Engineer: The target is a putative aliphatic sulfonates-binding protein from Pseudomonadota: MGGSADFGFWGSTTPALAAMLAGSPIVFTGFDVYSPRSTAIIVKKSSKINSVADLAGRKVAVNRSGLGEFLLIAALEKNHVDRSKVEFVYLNPPDAAPAFAQGRVDAWSMWSPAVDIARYANDAKDIFNEGRDLDFLIDYSSLVSRRKFTEENSELVRAVLDAYYVEGAWQSQHPEESERLVQREAKYPDQVRDYLASLKRVNQFHEPDDAAFMAQFQRAADWLAQRKIISAPIKVADYSVKV

The starting design is a 65-residue minibinder: ARFVYPNKEGDGEVEFILLIELDGKNHRFDIYRDPDLGILYLHLVDADEPPDVDDDDRVVLLFPF

A model of the two together, with the target as the first chain:
């Protein structure tokens, strides 16, 4: 590990936890929660599936080892549905969208904007919603970087975090313009853009010195470990650095 | 610090560039999207030349997609 050209990533905490357990020398330095939460399990409105209990014997599209899969697991547990009776169809979002539209799966666990497009364009409805129906967060966004790089270049890592915070604050303060920019790249109907803008979604950032947040994150890590989504328990504070 | 888009003429996979001036020194991160996981990874670039960027557009980090 040379330390002079190290890099990190911004994204889901779950693959970072898995890498840490595998011995990768990386640390968390900052976290984001984007609210209201958007992940939901959807079915066609014409479907006979009206509840999570109705998923027994059905096919559900999820992204492997991601929030779609985690939400399905949490929904089945909360509703006492035997997970082994549900067929998890592992599809990345671009493949899941046509599968759902064509009826090749019965339900889809997904987040915005794809979940909103499906509600609008495929006449889909929610049967479980992360923000409404679950009382904890399973997964977060975070910046990770190598521990040695972080220790030797803490001012640069701080500058990266602050740059993300400036952009996140702008997004939170400009819902209409930010949703137009996302729409330009993702190319969905104006009605979906207007709906998403109306939610007034905000980024809420946290760092490792936020004890209440870190306790919530530890609960999420324990949840993942108990289900063997990550290989072992992990004390998240030991892999976090305040820069 | 500012996020900018790369010029799209090249065959590069850089999604955006983060430019940071810290203590009179310029730092550049090339930012790539993992196509399967949707995460953004940052590569600190040791480059002598200015980046070929599109300064006209606002970068949105797309914390949710």
């Amino acid at each position: 590990m040379g330390g002079s050209a190290d890099f990190g990533f911004w994204g889901s905490t779950t693959p970072a936890l898995a890498a840490m357990l595998a011995g990768s020398p990386i640390v968390f330095t900052g976290f984001d929660v984007y609210s209201p939460r958007s992940t939901a399990i959807i079915v066609k409105k014409s479907s006979k599936i009206n509840s999570v209990a109705d998923l027994a014997g059905r096919k559900v599209a999820v992204n492997r080892s991601g929030l779609g899969e985690f939400l399905l697991i949490a929904a089945l547990e909360k509703n006492h549905v035997d997970r082994s009776k549900v067929e998890f169809v592992y599809l990345n979002p671009p493949d899941a969208a046509p599968a759902f539209a064509q009826g090749r799966v019965d339900a889809w666990s997904m987040w915005s904007p794809a979940v909103d497009i499906a509600r609008y364009a495929n006449d889909a409805k929610d049967i479980f919603n992360e923000g409404r129906d679950l009382d904890f967060l399973i997964d977060y966004s975070s910046l990770v970087s190598r521990r040695k790089f972080t220790e030797e270049n803490s001012e640069l890592v701080r500058a990266v975090l602050d740059a993300y915070y400036v952009e996140g604050a702008w997004q939170s303060q400009h819902p209409e313009e930010s949703e137009r920019l996302v729409q330009r790249e993702a190319k969905y109907p104006d009605q979906v853009r207007d709906y998403l803008a109306s939610l007034k979604r905000v980024n809420q950032f946290h760092e490792p010195d936020d004890a209440a947040f870190m306790a919530q994150f530890q609960r999420a890590a324990d949840w993942l470990a108990q289900r063997k989504i990550i290989s072992a328990p992990i004390k998240v504070a030991d892999y976090s650095v305040k820069v | 610090a500012r996020f900018v888009y790369p010029n799209k003429e090249g065959d590069g996979e850089v999604e955006f560039i983060l430019l940071i001036e810290l203590d009179g020194k310029n730092h550049r991160f090339d930012i790539y999207r993992d196509p399967d996981l949707g995460i953004l990874y940052l590569h600190l670039v040791d480059a002598d030349e200015p980046p070929d960027v599109d300064d006209d557009d606002r970068v949105v980090l797309l914390f949710p997609f």

What is the site like?

Analyst: The binder's fourth strand pairs with the target's strand around Gly8 and Trp10. Its other strands cover the target's helical Leu156, Val160 and Tyr164, and its tail reaches Glu167 and Leu181. All structures and outcomes here are model predictions, plausible but untested by experiment.

Each round is compared with the reference, the best design so far. Swapped residues are the binder's, and the partners they touch are the target's.

Engineer: What do p.His27Tyr and p.Phe65Arg do? His27 rests on Leu156, while Phe65 grazes Trp111 and Ser112.

Analyst: Predicted affinity rises, making this the reference. Tyr27 stays on Leu156. Arg65 forms a salt bridge with Asp139, hydrogen-bonds to Ser141 and Arg37's backbone, and lies against Leu67 and Trp111. These polar partners may explain the gain, though neither swap is isolated.

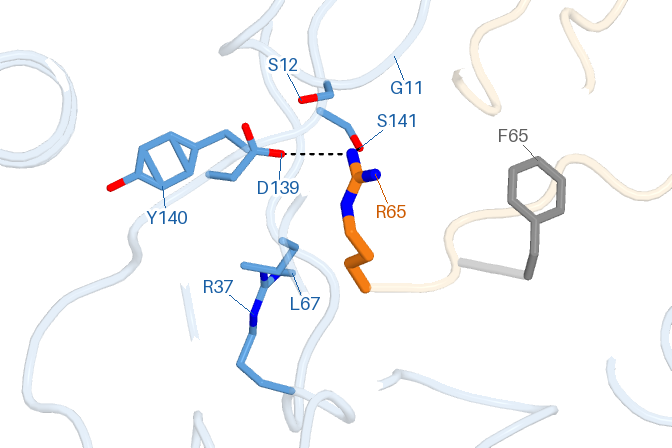
p.Phe65Arg near Arg37, Asp139 and Ser141, with the old binder overlaid on the new pose (old side chain gray, new orange, target residues blue). Each close-up shows one of several predicted models, with close polar atoms joined by dashes; a bond that most other predictions lack is treated as absent in the text.

Engineer: And p.Leu42Tyr with p.Leu44Phe? Leu42 sits in the paired strand against Phe7 and Phe9; Leu44 contacts Phe149.

Analyst: The pair is predicted to be harmful. Tyr42 adds a hydrogen bond to Tyr164, but Phe44 leaves Phe149. Rings may fit here less well than leucines.

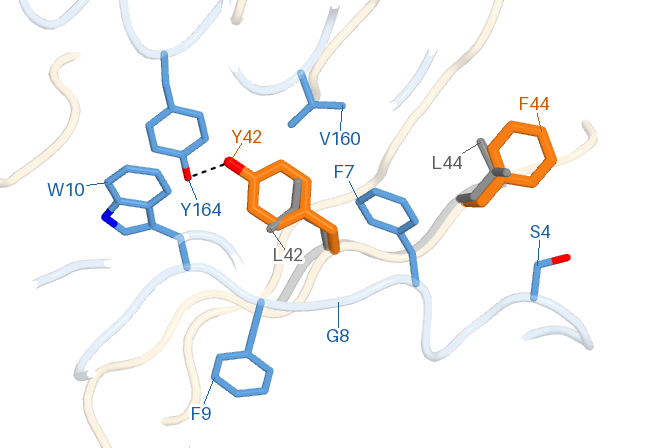
p.Leu42Tyr and p.Leu44Phe near Phe7, Phe9 and Tyr164.

Engineer: In strand three, Tyr27 touches Leu156, and Phe29 touches Phe7, Leu156 and Val160. What about p.Tyr27Ile and p.Phe29Leu?

Analyst: Predicted affinity is about the same, so the reference stands. Ile27 holds Leu156, and Leu29 keeps Phe7 and Val160. This greasy patch apparently accepts aliphatic side chains too.

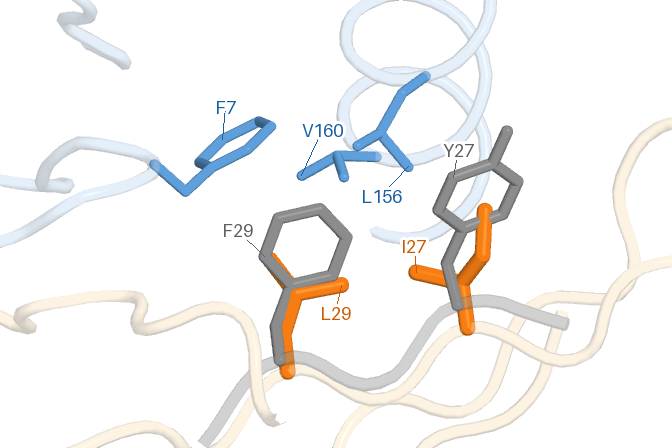
p.Phe29Leu and p.Tyr27Ile beside Phe7, Leu156 and Val160.

Engineer: Next come p.Leu40Phe, p.Asp57Glu, p.Leu62Phe and p.Phe63Pro. Leu40 pairs with Trp10's backbone. In the tail, Asp57 bridges to Arg184, Leu62 touches Val182, and Phe63 nestles among Trp10, Tyr34, Gly168 and Gln171.

Analyst: This is a better predicted binder, and all four swaps carry forward. Phe40 and Glu57 preserve the old interactions. Pro63 has no steady contact, while Phe62 settles among Trp10, Tyr164, Glu167, Gly168 and Gln171. It largely inherits Phe63's pocket, perhaps fitting it better.

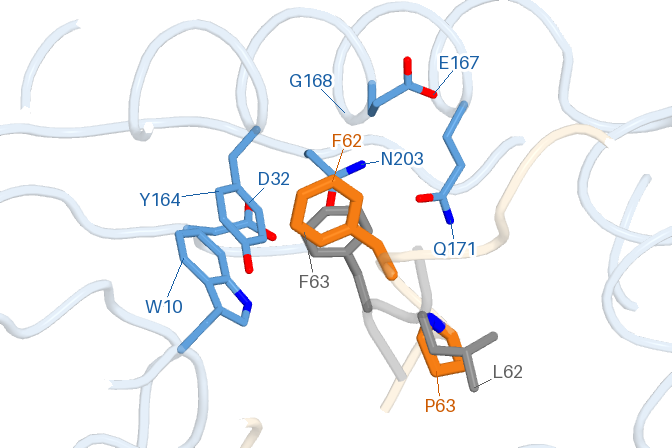
p.Leu62Phe and p.Phe63Pro near Trp10, Tyr164 and Gln171.

Engineer: How about p.Ile31Glu, p.Leu37Lys and p.Arg58His? Ile31 brushes Tyr164, and Leu37 brushes Ser12 and Pro15. Arg58 forms a salt bridge with Glu167 and lies on Trp170 and Leu181.

Analyst: Predicted affinity falls. Glu31 and Lys37 touch little. His58 hydrogen-bonds to Glu167 and Trp170, but being shorter and mostly neutral, it loses the salt bridge and Leu181, a plausible cost.

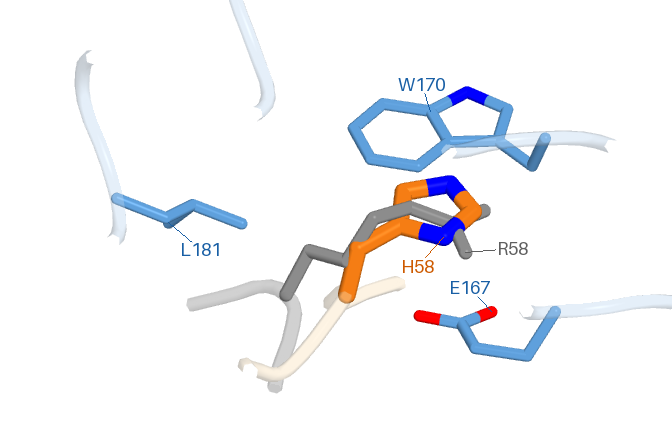
p.Arg58His beside Glu167, Trp170 and Leu181.

Engineer: Take p.Phe40Leu, p.Arg58Ala and p.Arg65Val. Phe40 pairs with Trp10, Arg58 with Glu167, and Arg65 with Asp139.

Analyst: By the model, this is less likely to bind. Leu40 keeps the backbone bond, but Ala58 and Val65 only skim the target. Losing both salt bridges probably matters.

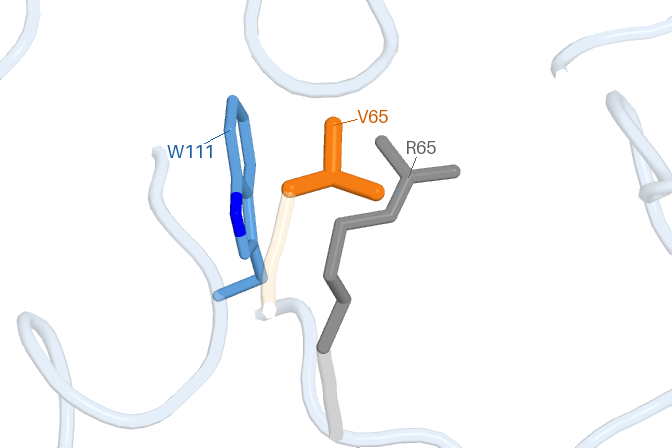
p.Arg65Val near Trp111, with the old binder overlaid on the new pose.

Engineer: What of p.Leu42Phe, p.Glu49Asp, p.Val60Leu and p.Phe62Leu? Leu42 contacts Phe7 and Phe9, Glu49 nothing steadily, Val60 touches Leu181, and Phe62 fills its pocket.

Analyst: Predicted affinity is lower. Phe42 trades Phe9 for Tyr164 and loses its backbone bond to Phe7. Asp49 stays free, and Leu60 adds Val182. Leu62 retains only some pocket contacts, so weaker filling and pairing could both contribute.

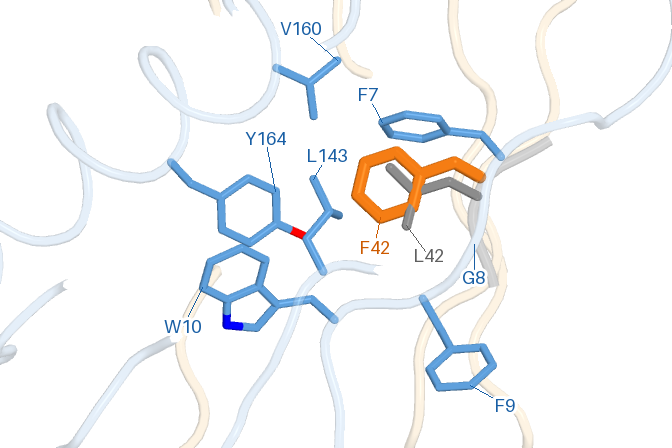
p.Leu42Phe among Phe7, Gly8, Phe9 and Tyr164.

Engineer: And p.Tyr27Phe with p.Arg58Tyr? Tyr27 covers Leu156; Arg58 spans Glu167, Trp170 and Leu181.

Analyst: The result is a poorer predicted binder. Phe27 keeps Leu156, whereas Tyr58 hardly reaches Glu167 or Leu181. That points to the missing arginine, whose charge and flexible stem a ring cannot supply.

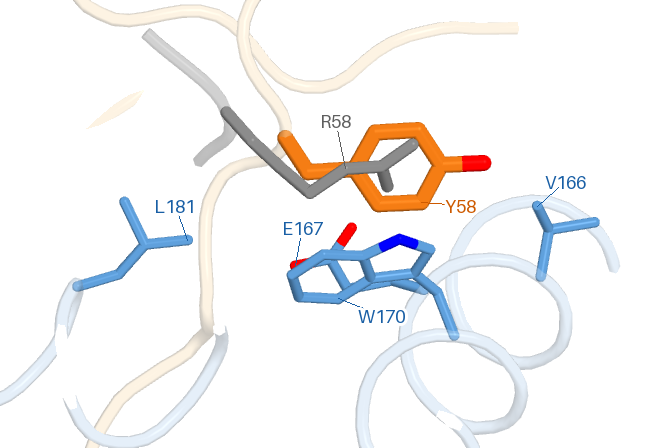
p.Arg58Tyr near Glu167, Trp170 and Leu181.

Engineer: Consider p.Leu22Ile and p.Val45Phe. Leu22, in strand two, touches Glu155 and Leu156; Val45 grazes Ser4.

Analyst: Predicted affinity falls. Local contacts hardly change and explain little. Farther away, binder Phe62 loses Tyr164 and Gly168, and binder Gly38 loses its backbone bond to Ser12.

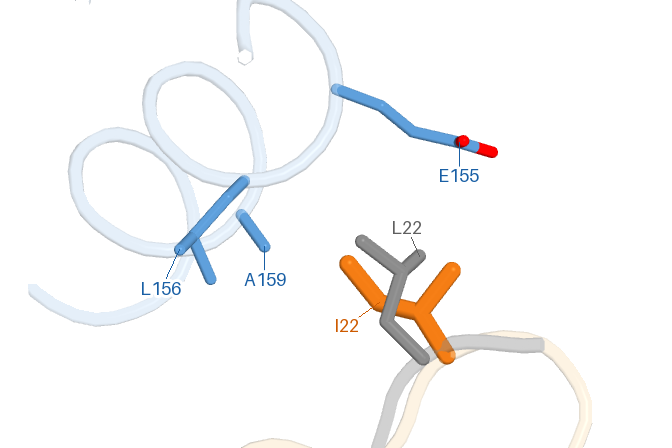
p.Leu22Ile beside Glu155, Leu156 and Ala159.

Engineer: What about p.Phe3Trp, p.Ile39Tyr, p.Tyr41Trp and p.Glu57Trp? Phe3 lies on Ala163, Tyr164 and Glu167; Ile39 on Phe9, Gly11 and Ser12; Tyr41 on Phe9. Glu57 bridges to Arg184.

Analyst: Predicted affinity is far lower. The larger rings keep most partners, but Trp57 merely leans on Arg184, and binder Glu15 approaches the like-charged target Glu185. Poorer charge matching and added bulk may share the blame.

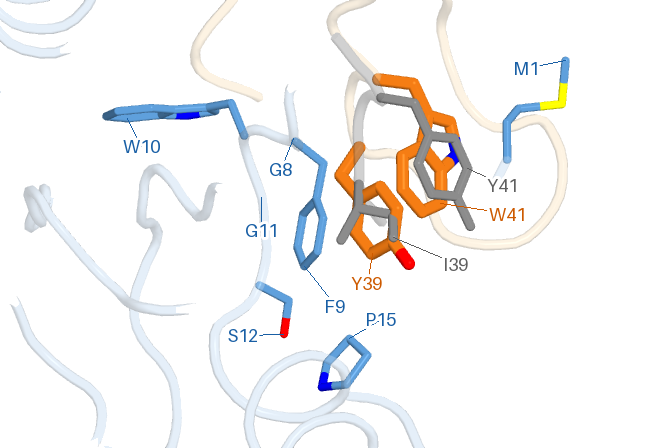
p.Ile39Tyr and p.Tyr41Trp near Phe9, Gly11 and Pro15.

Engineer: Now p.Ile39Ala and p.Phe62Leu. Ile39 covers Phe9 through Ser12, and Phe62 sits between Trp10 and Tyr164.

Analyst: Together they are predicted to be harmful. Ala39 touches only Phe9, and Leu62 leaves the pocket for Val182. Both smaller side chains probably leave hydrophobic surface uncovered.

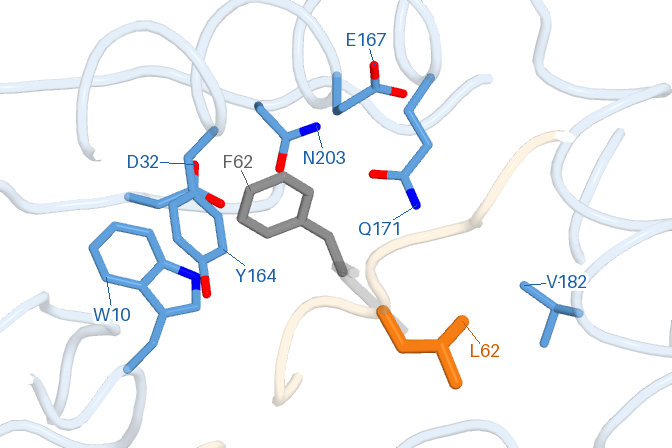
p.Phe62Leu with Trp10, Tyr164, Gln171 and Val182.

Engineer: And p.Leu22Gln with p.Ile39Leu? Leu22 meets Glu155 and Leu156; Ile39 meets Phe9, Gly11 and Ser12.

Analyst: These are predicted to be harmless, with no gain, so the reference stays. Gln22 hydrogen-bonds to the backbone of Glu155 and Leu156, perhaps offsetting lost packing. Leu39 keeps Phe9 and Gly11 and reaches Pro15.

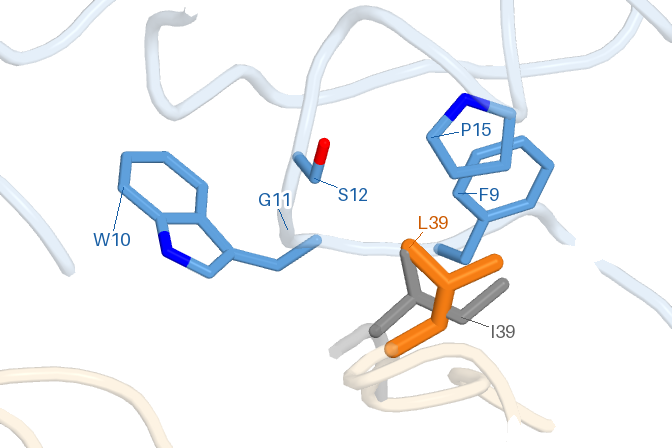
p.Ile39Leu beside Phe9, Gly11 and Pro15.

Engineer: How do p.Ala1Val and p.Val60Leu fare? Ala1 skims Ala163, and Val60 contacts Leu181.

Analyst: The model rates this less likely to bind. Val1 rests on Ala163 and Leu60 adds Val182, while binder Arg65 loses Trp111. The contacts offer no clear explanation.

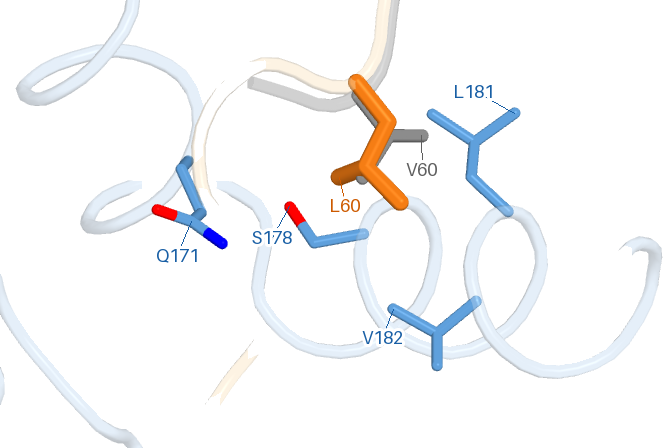
p.Val60Leu near Leu181 and Val182.

Engineer: Next are p.His43Tyr, p.Asp54Asn and p.Val60Asn. His43, in the paired strand, brushes Ser4, Ala5 and Asp6. Asp54 has no steady partner, and Val60 touches Leu181.

Analyst: Predicted affinity is higher, and this becomes the reference. Tyr43 lies against Asp6, and Asn54 remains free. Asn60 contacts Leu181 and Val182 and hydrogen-bonds to Glu185, which neither valine nor leucine side chains can do. Binder Arg65 now bridges to Asp32 and bonds to Ser112 and Gln171. A better anchored tail may be the reason.

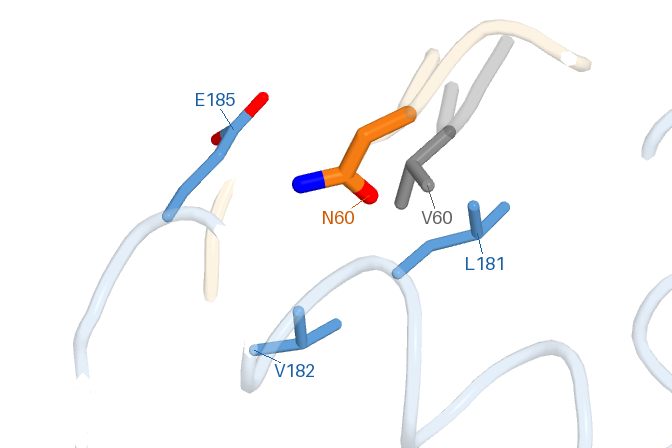
p.Val60Asn beside Leu181, Val182 and Glu185.

Engineer: What about p.Ile39Met, p.Asn60Val, p.Leu61Ile and p.Arg65Phe? Ile39 touches Phe9 and Gly11, and Leu61 touches Tyr164 and Glu167. Asn60 bonds to Glu185, and Arg65 to Asp32.

Analyst: That makes a poorer predicted binder. Met39 and Ile61 keep those partners, but Val60 holds only Leu181, and Phe65 moves to Trp111. The tail's lost polar bonds are the likeliest cause.

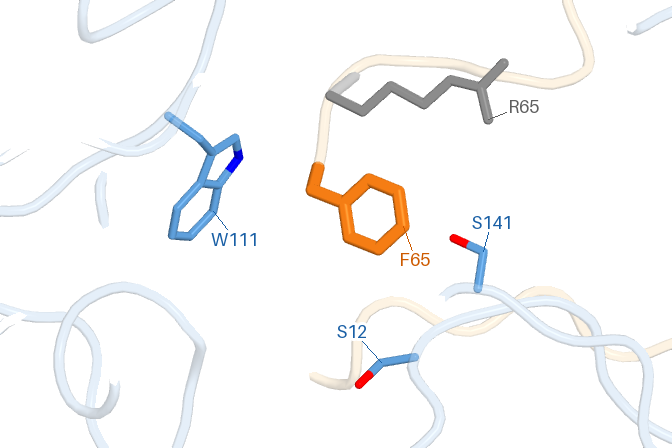
p.Arg65Phe near Trp111, with the old binder overlaid on the new pose.

Engineer: Take p.Leu37Phe, p.Leu44Met, p.Val59Ala and p.Arg65Lys. Leu37 grazes Pro15, and Val59 grazes Leu181. Leu44 pairs with Ala5 and touches Phe149; Arg65 bonds to Asp32, Gln171 and Asn203.

Analyst: Predicted affinity falls sharply. Phe37 and Ala59 touch little, and Met44 loses the Ala5 bond. Lys65 moves to Ser38 and Asp139, while binder Asn60 loses Glu185. Charge alone may not replace arginine's hydrogen bonding, though the other swaps could contribute.

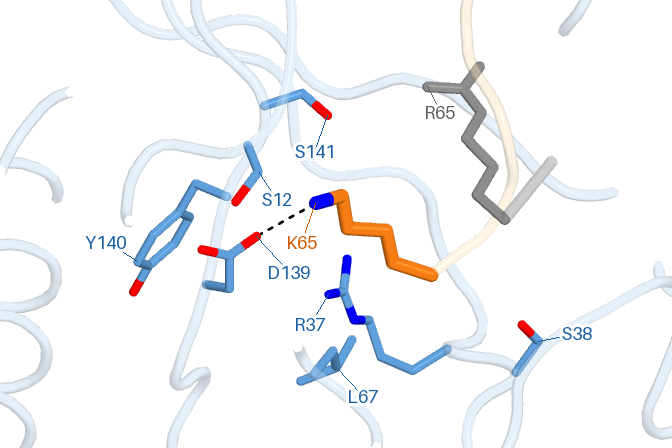
p.Arg65Lys near Ser38, Leu67 and Asp139.

Engineer: And p.Tyr27Val, p.Phe29Lys, p.Leu61Met and p.Arg65Phe? Tyr27 and Phe29 cover the Leu156 patch, Leu61 contacts Tyr164 and Glu167, and Arg65 bridges to Asp32.

Analyst: This is far less likely to bind, by the model, which cannot place it reliably, so its contacts are unknown. Putting lysine against a hydrophobic patch while removing Arg65 is a plausible cause.

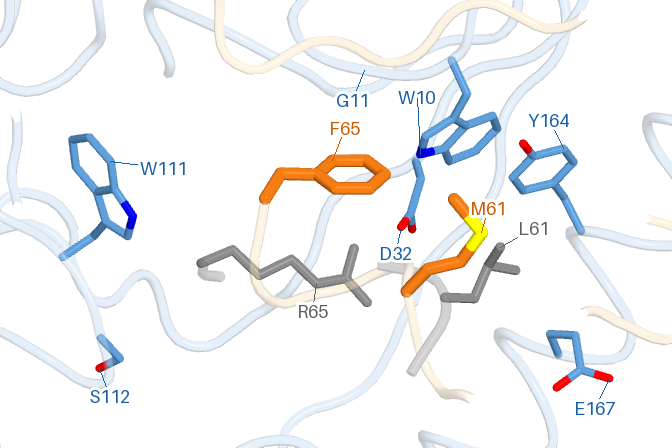
p.Arg65Phe and p.Leu61Met near Asp32, Trp111 and Tyr164, with the variant overlaid on the earlier design's pose.

Engineer: Which design comes out best?

Analyst: The one combining rounds 1, 4 and 14, a far better predicted binder than the start, with a confidently modelled interface: ARFVYPNKEGDGEVEFILLIELDGKNYRFDIYRDPDLGIFYLYLVDADEPPDVNDDERVNLFPPR

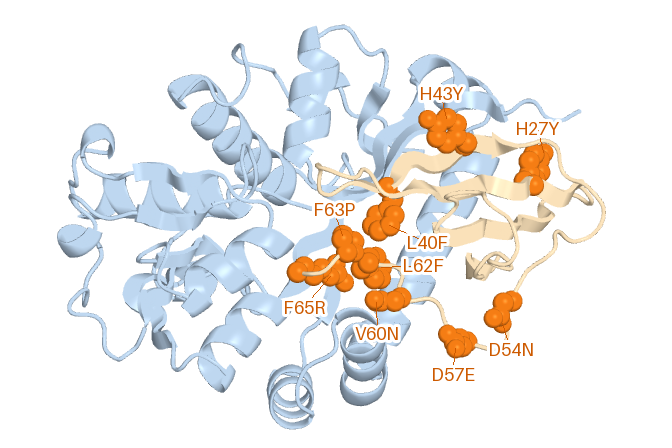
The whole final complex, target pale blue and binder pale orange, with side chains that differ from the start as orange spheres.

Engineer: What does this target want from a binder?

Analyst: The predictions favor backbone pairing between binder residues 38 to 44 and the target's Ala5 to Ser12, with isoleucine or leucine at binder position 39 and leucines at 42 and 44. They favor hydrophobic cover for the target's Leu156, Val160 and Tyr164 from binder positions 3, 18, 20, 27, 29 and 61.

In the binder's tail, they favor Phe62 in the pocket by Trp10, and polar partners for the target's charges: Glu57 for Arg184, Arg58 for Glu167, Asn60 for Glu185 and Arg65 for Asp32.

They argue against replacing either arginine, shrinking Phe62, putting rings at binder position 42, charging position 29 or adding several bulky rings at once. Since every round combines swaps, each single-position preference remains an inference.